# Reading a Nanobody Interface with a DUF5629 Protein

A phenylalanine on a loop sits amid this binding site, in the company of strand residues that offer backbone hydrogen bonds and acidic side chains. The target is a DUF5629 domain-containing protein from Pseudomonadaceae, and the binder is a nanobody.

Target sequence: MTDATPNLSSALNDSDMLIINGLHAFEFTFDQHLLIESMDGRDLKRWKFSPEQLAAATFDESLQSWLLINEDGEHRLVCLSAFTGNNNDEDEADADA

Starting nanobody: QVQLQESGGGLVQAGGSLRLSCAASGYIFLIRATAWYRQAPGKEREFVAAIIIGGGTNYADSVKGRFTISRDNAKNTVYLQMNSLKPEDTAVYYCAAATRIGYRQTAYWGQGTQVTVSS

A model of the two together, with the target as the first chain:
């Protein structure tokens, strides 16, 4: 695997919002561990990943997302950073806000 | 500290339109994304739409094509234009702003504004 795929640390540092297992999450802490919190639904949901688990993450180019495995199983993570036109092509091709 | 004030909710007939506003104040330069969520009585809160600091948008499938999120940077206000409203859109709509300091990103939430779509 070459470095054409962004690494997870860079993606997380650039992220403005995460989607984990289909849930939008605005609250997260990324130092050496990744802690993600979502207030979606009735209860606070949390996912925690160790540095080793983060290092083992793989990027799925077809889904533009990361696969992460922790003690609770497999999780899919989308890192949303400054979108430049792909989510809503009808608005602007090279979106400047 | 960031404070959010929603406005624009109300009662509207099915097929009608409303525009919600979320005005931000305080340390607004820390905001990296703003989103709308909604919660109907007896249901779980669900994501509606988000706008990222660079202008990108993301919508729930149930509102795509009917709702438009936008931002006025001069007023520090995010809007949710809701068209073709349906009774199932009835909910309290909450604005949330994600802020980042160092390694931690947290959300500030507004108090919510009621949208009721009749008939």
């Amino acid at each position: 695997m070459t470095d054409a795929t962004p690494n997870l640390s860079s993606a997380l540092n650039d992220s403005d919002m995460l989607i984990i297992n289909g849930l939008h999450a605005f609250e997260f802490t990324f130092d050496q561990h990744l802690l993600i919190e979502s207030m979606d639904g009735r209860d606070l949901k949390r996912w925690k990943f160790s540095p080793e688990q983060l290092a083992a993450a793989t990027f799925d180019e077809s889904l533009q997302s990361w696969l992460l495995i922790n003690e609770d199983g497999e999780h899919r993570l989308v890192c949303l950073s400054a979108f430049t036109g792909n989510n809503n092509d009808e608005d602007e091709a090279d979106a400047d806000a | 500290q960031v404070q959010l004030q929603e406005s624009g909710g109300g009662l509207v007939q099915a097929g009608g339109s409303l525009r919600l506003s979320c005005a931000a104040s305080g340390y607004i330069f820390l905001i990296r994304a703003t989103a709308w969520y909604r919660q109907a009585p007896g249901k779980e809160r669900e994501f509606v739409a988000a706008i990222i600091i660079g202008g990108g948008t993301n919508y729930a499938d149930s509102v795509k094509g009917r709702f438009t999120i936008s931002r006025d940077n001069a007023k520090n206000t995010v809007y949710l234009q809701m068209n073709s409203l349906k009774p199932e859109d009835t909910a309290v709509y909450y604005c949330a702003a994600a802020t980042r300091i160092g390694y931690r990103q947290t959300a500030y939430w507004g108090q919510g504004t009621q949208v009721t779509v009749s008939s």

All structures and binding outcomes here are predicted by a model, with none measured experimentally. Numbering runs sequentially along each chain, not by an antibody scheme. Each step edits the baseline, the best nanobody so far.

## Step 1: N58E/Q105F

Problem: What does N58E/Q105F, in CDR2 and CDR3, do?

Solution: Predicted affinity increases greatly, and both edits enter the baseline. E58 trades a hydrogen bond to target H24 for packing against L80. F105 loses glutamine's side-chain hydrogen bonds but keeps its backbone pairing with target F28 and adds packing against D16 and F30. Extra buried surface may explain the gain.

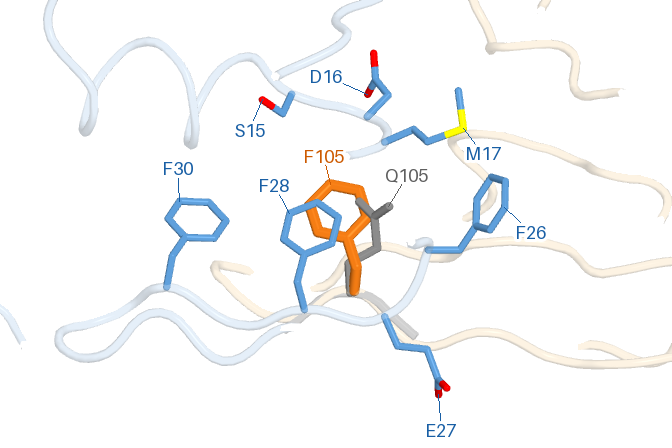
Q105F, with the old side chain gray, the new one orange, and target residues including D16, F28 and F30 blue. Dashes in these pictures mark polar contacts in a single prediction; some don't hold up in repeat predictions, and the text doesn't count them.

## Step 2: I53F/A98M

Problem: How do the larger side chains of I53F/A98M fare?

Solution: The calculation strongly disfavors them and finds no reliable binding arrangement. In CDR3, A98 rests against target F26, so methionine may crowd that ring, though I53F could also be responsible.

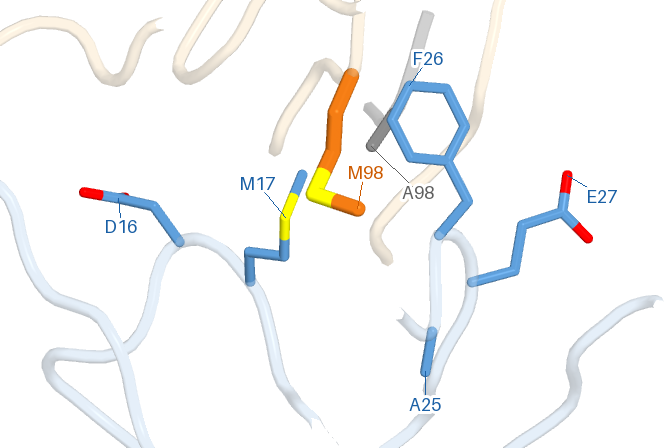
A98M with target M17, F26 and E27.

## Step 3: G56I/E58V

Problem: What happens when G56I/E58V makes CDR2 more hydrophobic?

Solution: Predicted affinity decreases. I56 gains contact with target A82, but V58 only grazes L80, where glutamate packed. Valine may be too short.

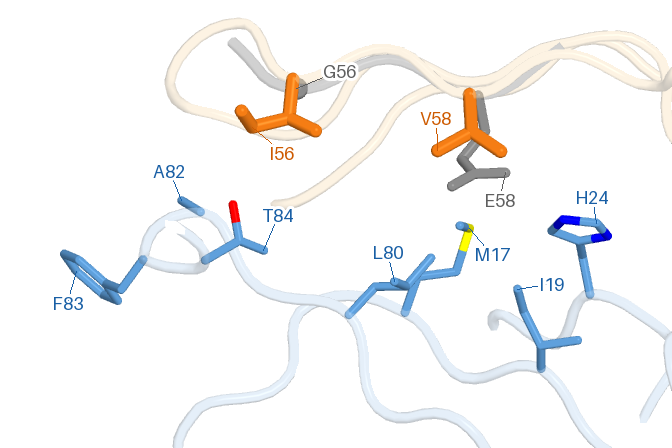
G56I/E58V with target M17, H24, L80 and A82.

## Step 4: Y103N/F105Q

Problem: How do two CDR3 amides, Y103N/F105Q, compare with the aromatics?

Solution: Predicted affinity is about the same, and the baseline stays. Both positions keep their backbone pairing with target F28 and F30. New hydrogen bonds, from N103 to target D31 and from Q105 to the backbone of D16 and F26, may offset lost packing.

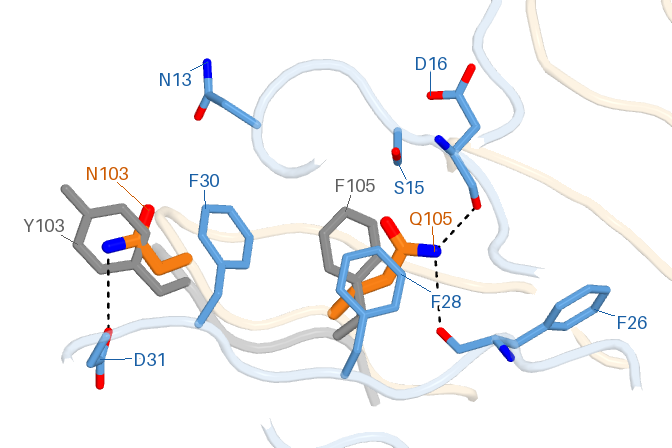
Y103N/F105Q with target D16, F28, F30 and D31.

## Step 5: G56N/F105L

Problem: What follows from G56N/F105L?

Solution: The pair is predicted to weaken binding greatly. N56 hydrogen-bonds to the backbone of target S81, but L105 loses the contact with target F30 and the nanobody shifts. Either edit could drive that movement.

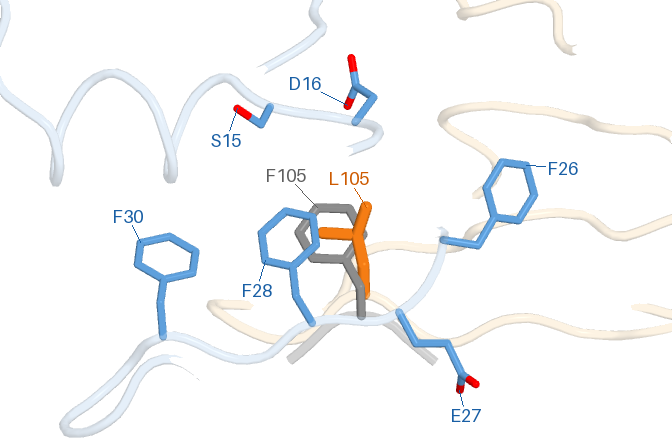
F105L with target D16, F28 and F30.

## Step 6: I52Q/G54N

Problem: How does a more polar CDR2, I52Q/G54N, perform?

Solution: It underperforms in silico. The amides hydrogen-bond to the target backbone along L80 to A82, but of isoleucine's packing partners, Q52 retains only target M17. Those bonds may not repay the lost nonpolar contact.

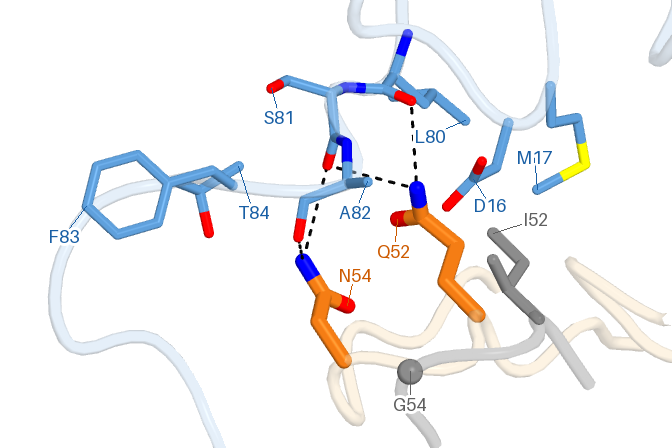
I52Q/G54N with target M17, L80, S81 and A82.

## Step 7: A50V/I53V

Problem: What do the two valines of A50V/I53V do?

Solution: Predicted affinity decreases sharply. V50 still touches target M17 and F26, but binder A33, I52 and E58 lose packing against F26, M17 and L80, respectively. The branched side chain may wedge the surfaces apart.

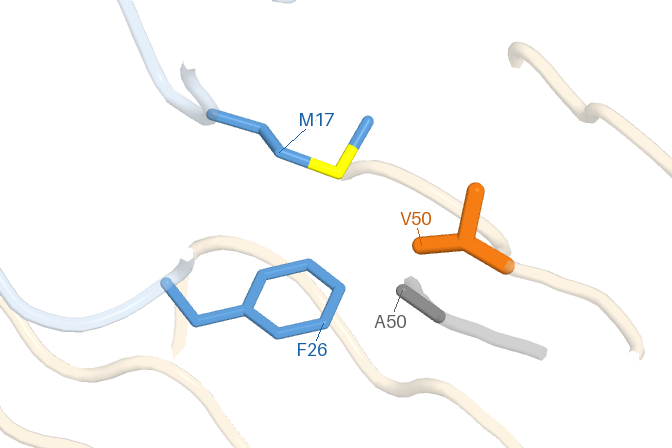
A50V with target M17 and F26.

## Step 8: A50L/I53W

Problem: How does A50L/I53W fare at the same positions?

Solution: It underperforms heavily in silico. Although W53 hydrogen-bonds to target D16, binder positions 33 and 50 both lose target F26, and binder I52 loses packing too. Position 50 appears to have little room.

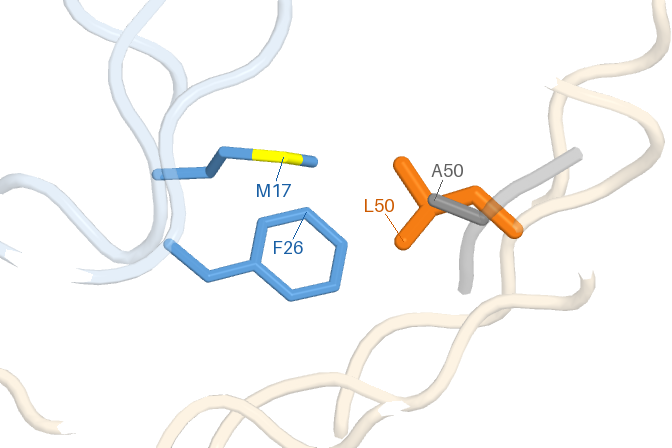
A50L with target M17 and F26.

## Step 9: A33R/F105I

Problem: What is the effect of A33R/F105I, spanning CDR1 and CDR3?

Solution: It is strongly disfavored by the calculation, and the nanobody docks differently. A33 lay against target F26, whereas R33 forms salt bridges with D14 and D16. I105 loses the backbone pairing with target F28. Arginine may not fit the original arrangement.

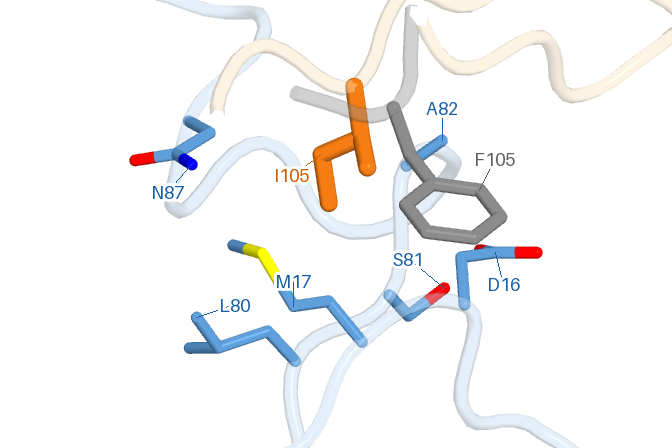
F105I with target D16, L80, A82 and N87, the old binder overlaid on the new pose.

## Step 10: I53R/A107L

Problem: Where does I53R/A107L rank?

Solution: It outperforms the baseline in silico and replaces it. Isoleucine only brushed target D16, while positively charged R53 forms a salt bridge with it. L107 keeps the backbone hydrogen bond to target E27 and also reaches F26. Both edits plausibly help.

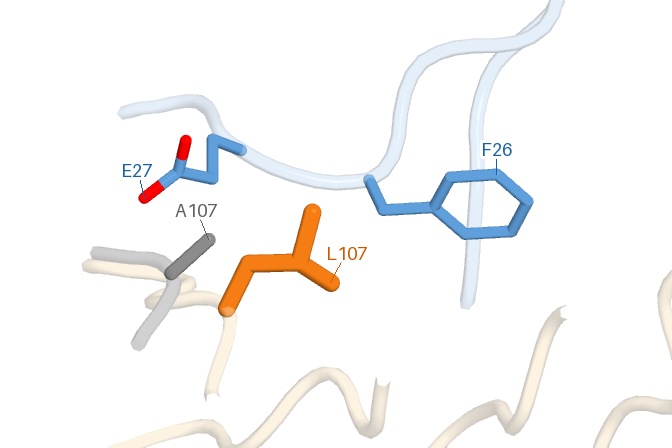
A107L with target F26 and E27.

## Step 11: G54N/A98G

Problem: What comes of removing one glycine and adding another in G54N/A98G?

Solution: The pair is predicted to strengthen binding and is carried forward. N54 hydrogen-bonds to the backbone of target S81 and lies against A82, which glycine hardly reached. G98 gives up contact with target F26. G54N also appeared in step 6, suggesting that I52Q was the liability there, though the baselines differ.

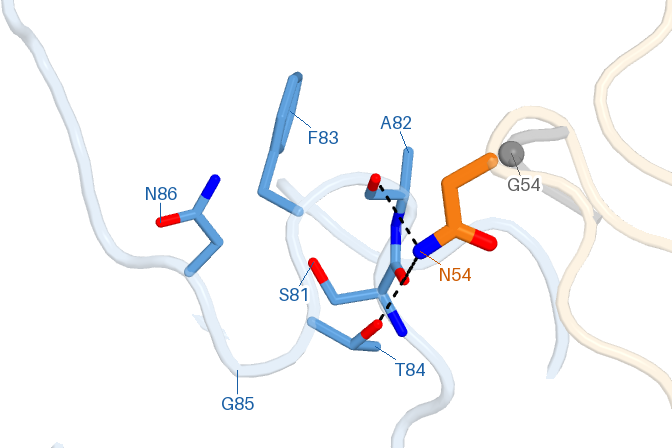
G54N with target S81, A82 and F83.

## Step 12: R53Y/R104K

Problem: What happens when R53Y/R104K replaces two arginines?

Solution: Predicted affinity decreases steeply. Y53 still meets target A82 but cannot form the salt bridge with D16. K104 keeps its charge yet loses most of its contact with target T29.

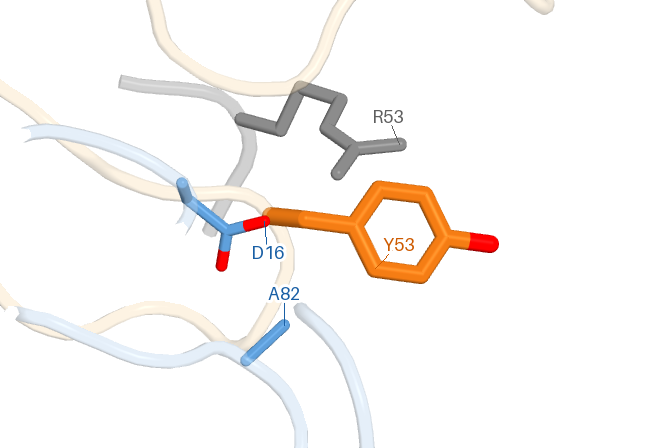
R53Y with target D16 and A82.

## Step 13: R53L/R104S

Problem: How does R53L/R104S compare with the baseline?

Solution: It is disfavored by the calculation. L53 merely skims target D16, and S104 scarcely reaches target T29. The contacts do not explain why this costs less than step 12.

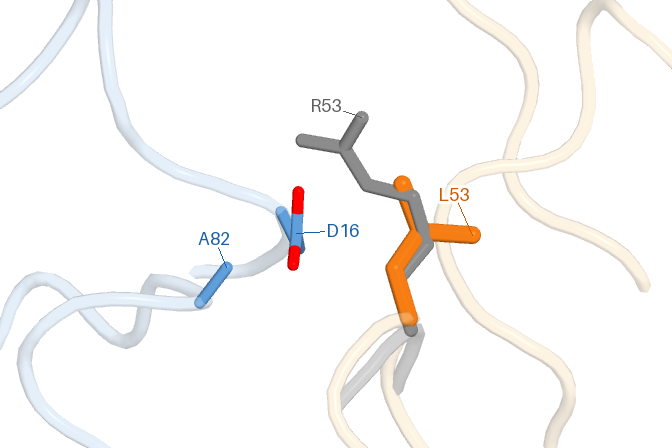
R53L with target D16 and A82.

## Step 14: A35E/R53I

Problem: What does the charge shift of A35E/R53I do?

Solution: It is predicted to weaken binding severely, and no dependable complex emerges. E35 would put a carboxylate where alanine touched target F26, probably a costly burial, while I53 removes a positive partner for target D16.

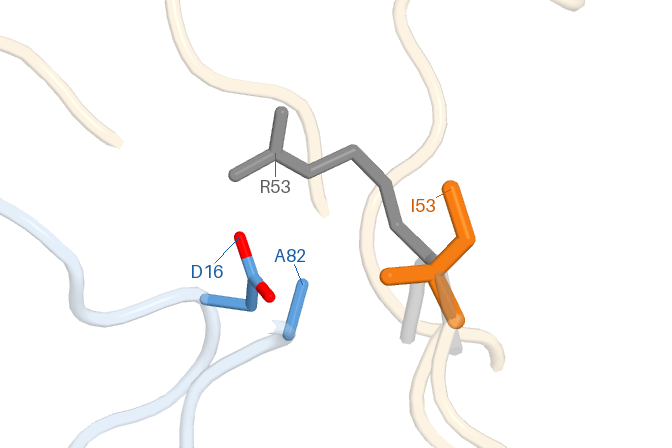
R53I with target D16 and A82.

## Step 15: F105N/T106S

Problem: How do the smaller side chains of F105N/T106S perform?

Solution: Predicted affinity holds roughly level, and the edits are not kept. N105 packs less widely but preserves the backbone pairing with target F28, while position 106 remains peripheral. Binder R104 gains salt bridges with target E27 and E37, perhaps compensating.

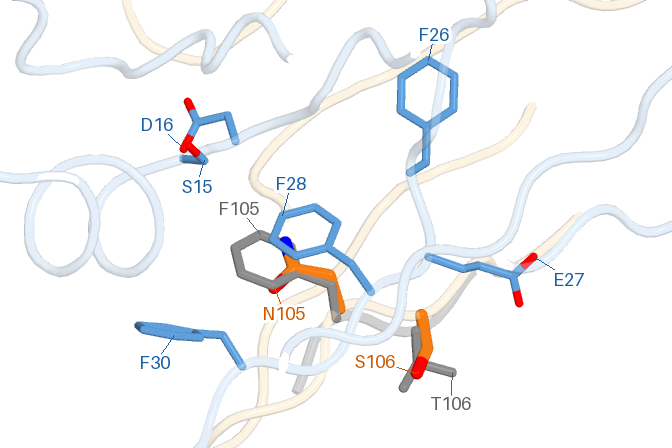
F105N/T106S with target E27, F28 and F30.

## Step 16: E58N/F105Q

Problem: What happens when E58N/F105Q restores two starting residues?

Solution: The variant roughly ties in silico, leaving the baseline in place. N58 keeps only its packing against target H24, and Q105 swaps ring contacts for hydrogen bonds to the target backbone. Given step 1, these positions seem to matter less once the later edits are present.

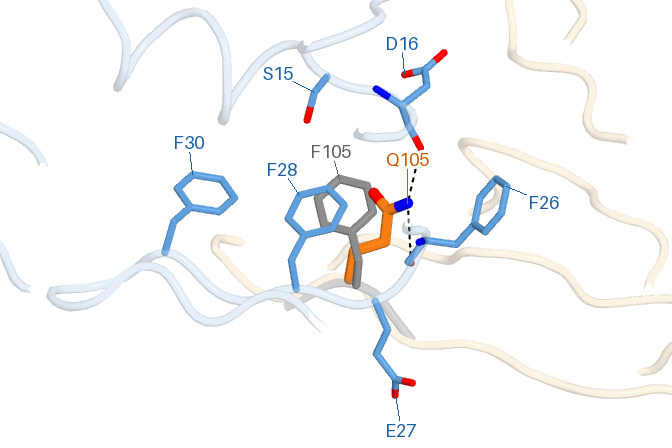
F105Q with target D16, F26 and F28.

## Step 17: A50T/R53K

Problem: How does the charge-preserving A50T/R53K fare?

Solution: It underperforms by a wide margin in silico. The nanobody shifts, and its positions 33, 35, 47 and 50 all lose target F26. K53 hardly reaches target D16. Threonine's branching, lysine's shorter reach or both may be responsible.

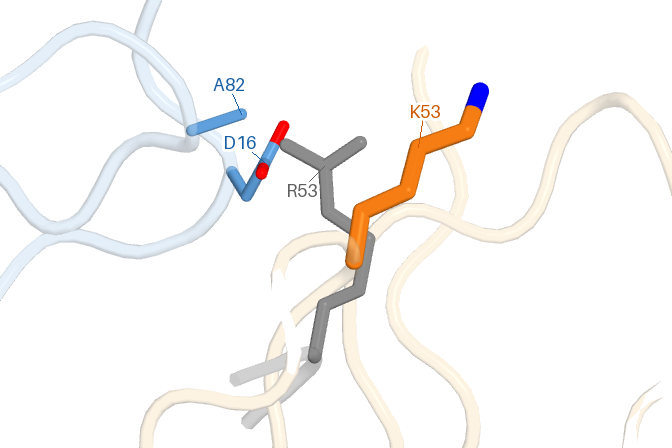
R53K with target D16 and A82.

## Step 18: A33R/L107R

Problem: What do the added arginines of A33R/L107R do?

Solution: The calculation heavily disfavors them and settles on no trustworthy pose. Both replaced residues touched target F26, whose ring probably suits bulky charged neighbors poorly, even with acidic E27 nearby.

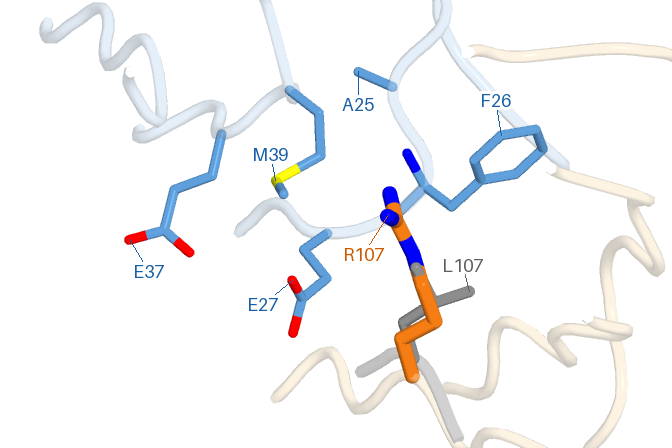
L107R with target F26 and E27, the variant overlaid on the earlier design's pose.

## Step 19: R53I/F105R

Problem: What results when R53I/F105R moves an arginine from CDR2 to CDR3?

Solution: Predicted affinity decreases greatly. R105 hydrogen-bonds to the backbone of target L12, N13 and S15 but packs only against F28. I53 loses the salt bridge with target D16. Since amides at 105 shed similar packing without evident cost, the lost bridge or the newly placed charge is a likelier cause.

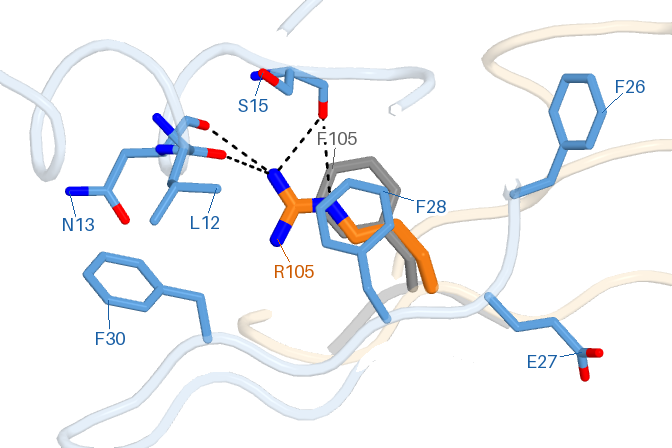
F105R with target L12, N13, S15 and F28.

## What this target wants

The best design comes from step 11 and carries I53R/G54N/N58E/A98G/Q105F/A107L. Its modelled interface is confident, and its predicted affinity is far above that of the start.

Final nanobody: QVQLQESGGGLVQAGGSLRLSCAASGYIFLIRATAWYRQAPGKEREFVAAIIRNGGTEYADSVKGRFTISRDNAKNTVYLQMNSLKPEDTAVYYCAAGTRIGYRFTLYWGQGTQVTVSS

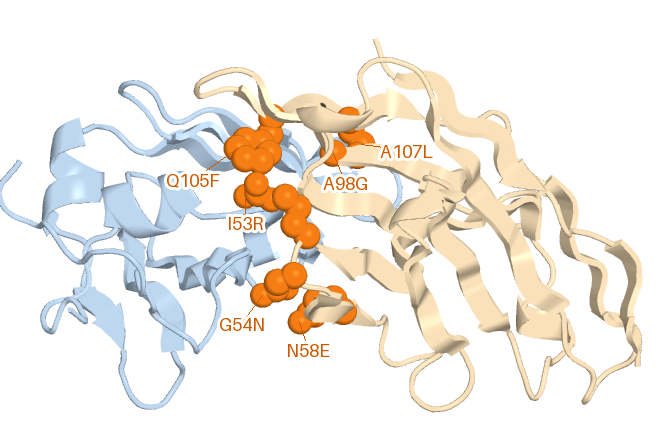
The final complex, with the target pale blue, the binder pale orange, and side chains that differ from the start as orange spheres.

Because edits came in pairs, single-position preferences are inferences. The predictions favor a close-fitting cradle for target F26: alanines at binder positions 33, 35 and 50, aromatics at 37 and 47, leucine at 107, and glycine or alanine at 98.

In CDR2, they favor hydrophobic I52 against target M17 and L80, arginine at 53 for target D16, and asparagine at 54 for the backbone of target S81. Binder position 58 can be glutamate or asparagine.

In CDR3, positions 103 and 105 pair with the backbone of target F30 and F28, and both accept aromatic or amide side chains.

The calculations disfavor variants that add bulk or charge at binder positions 33, 35, 50 or 98, replace I52 or R53, or put leucine, isoleucine or arginine at 105.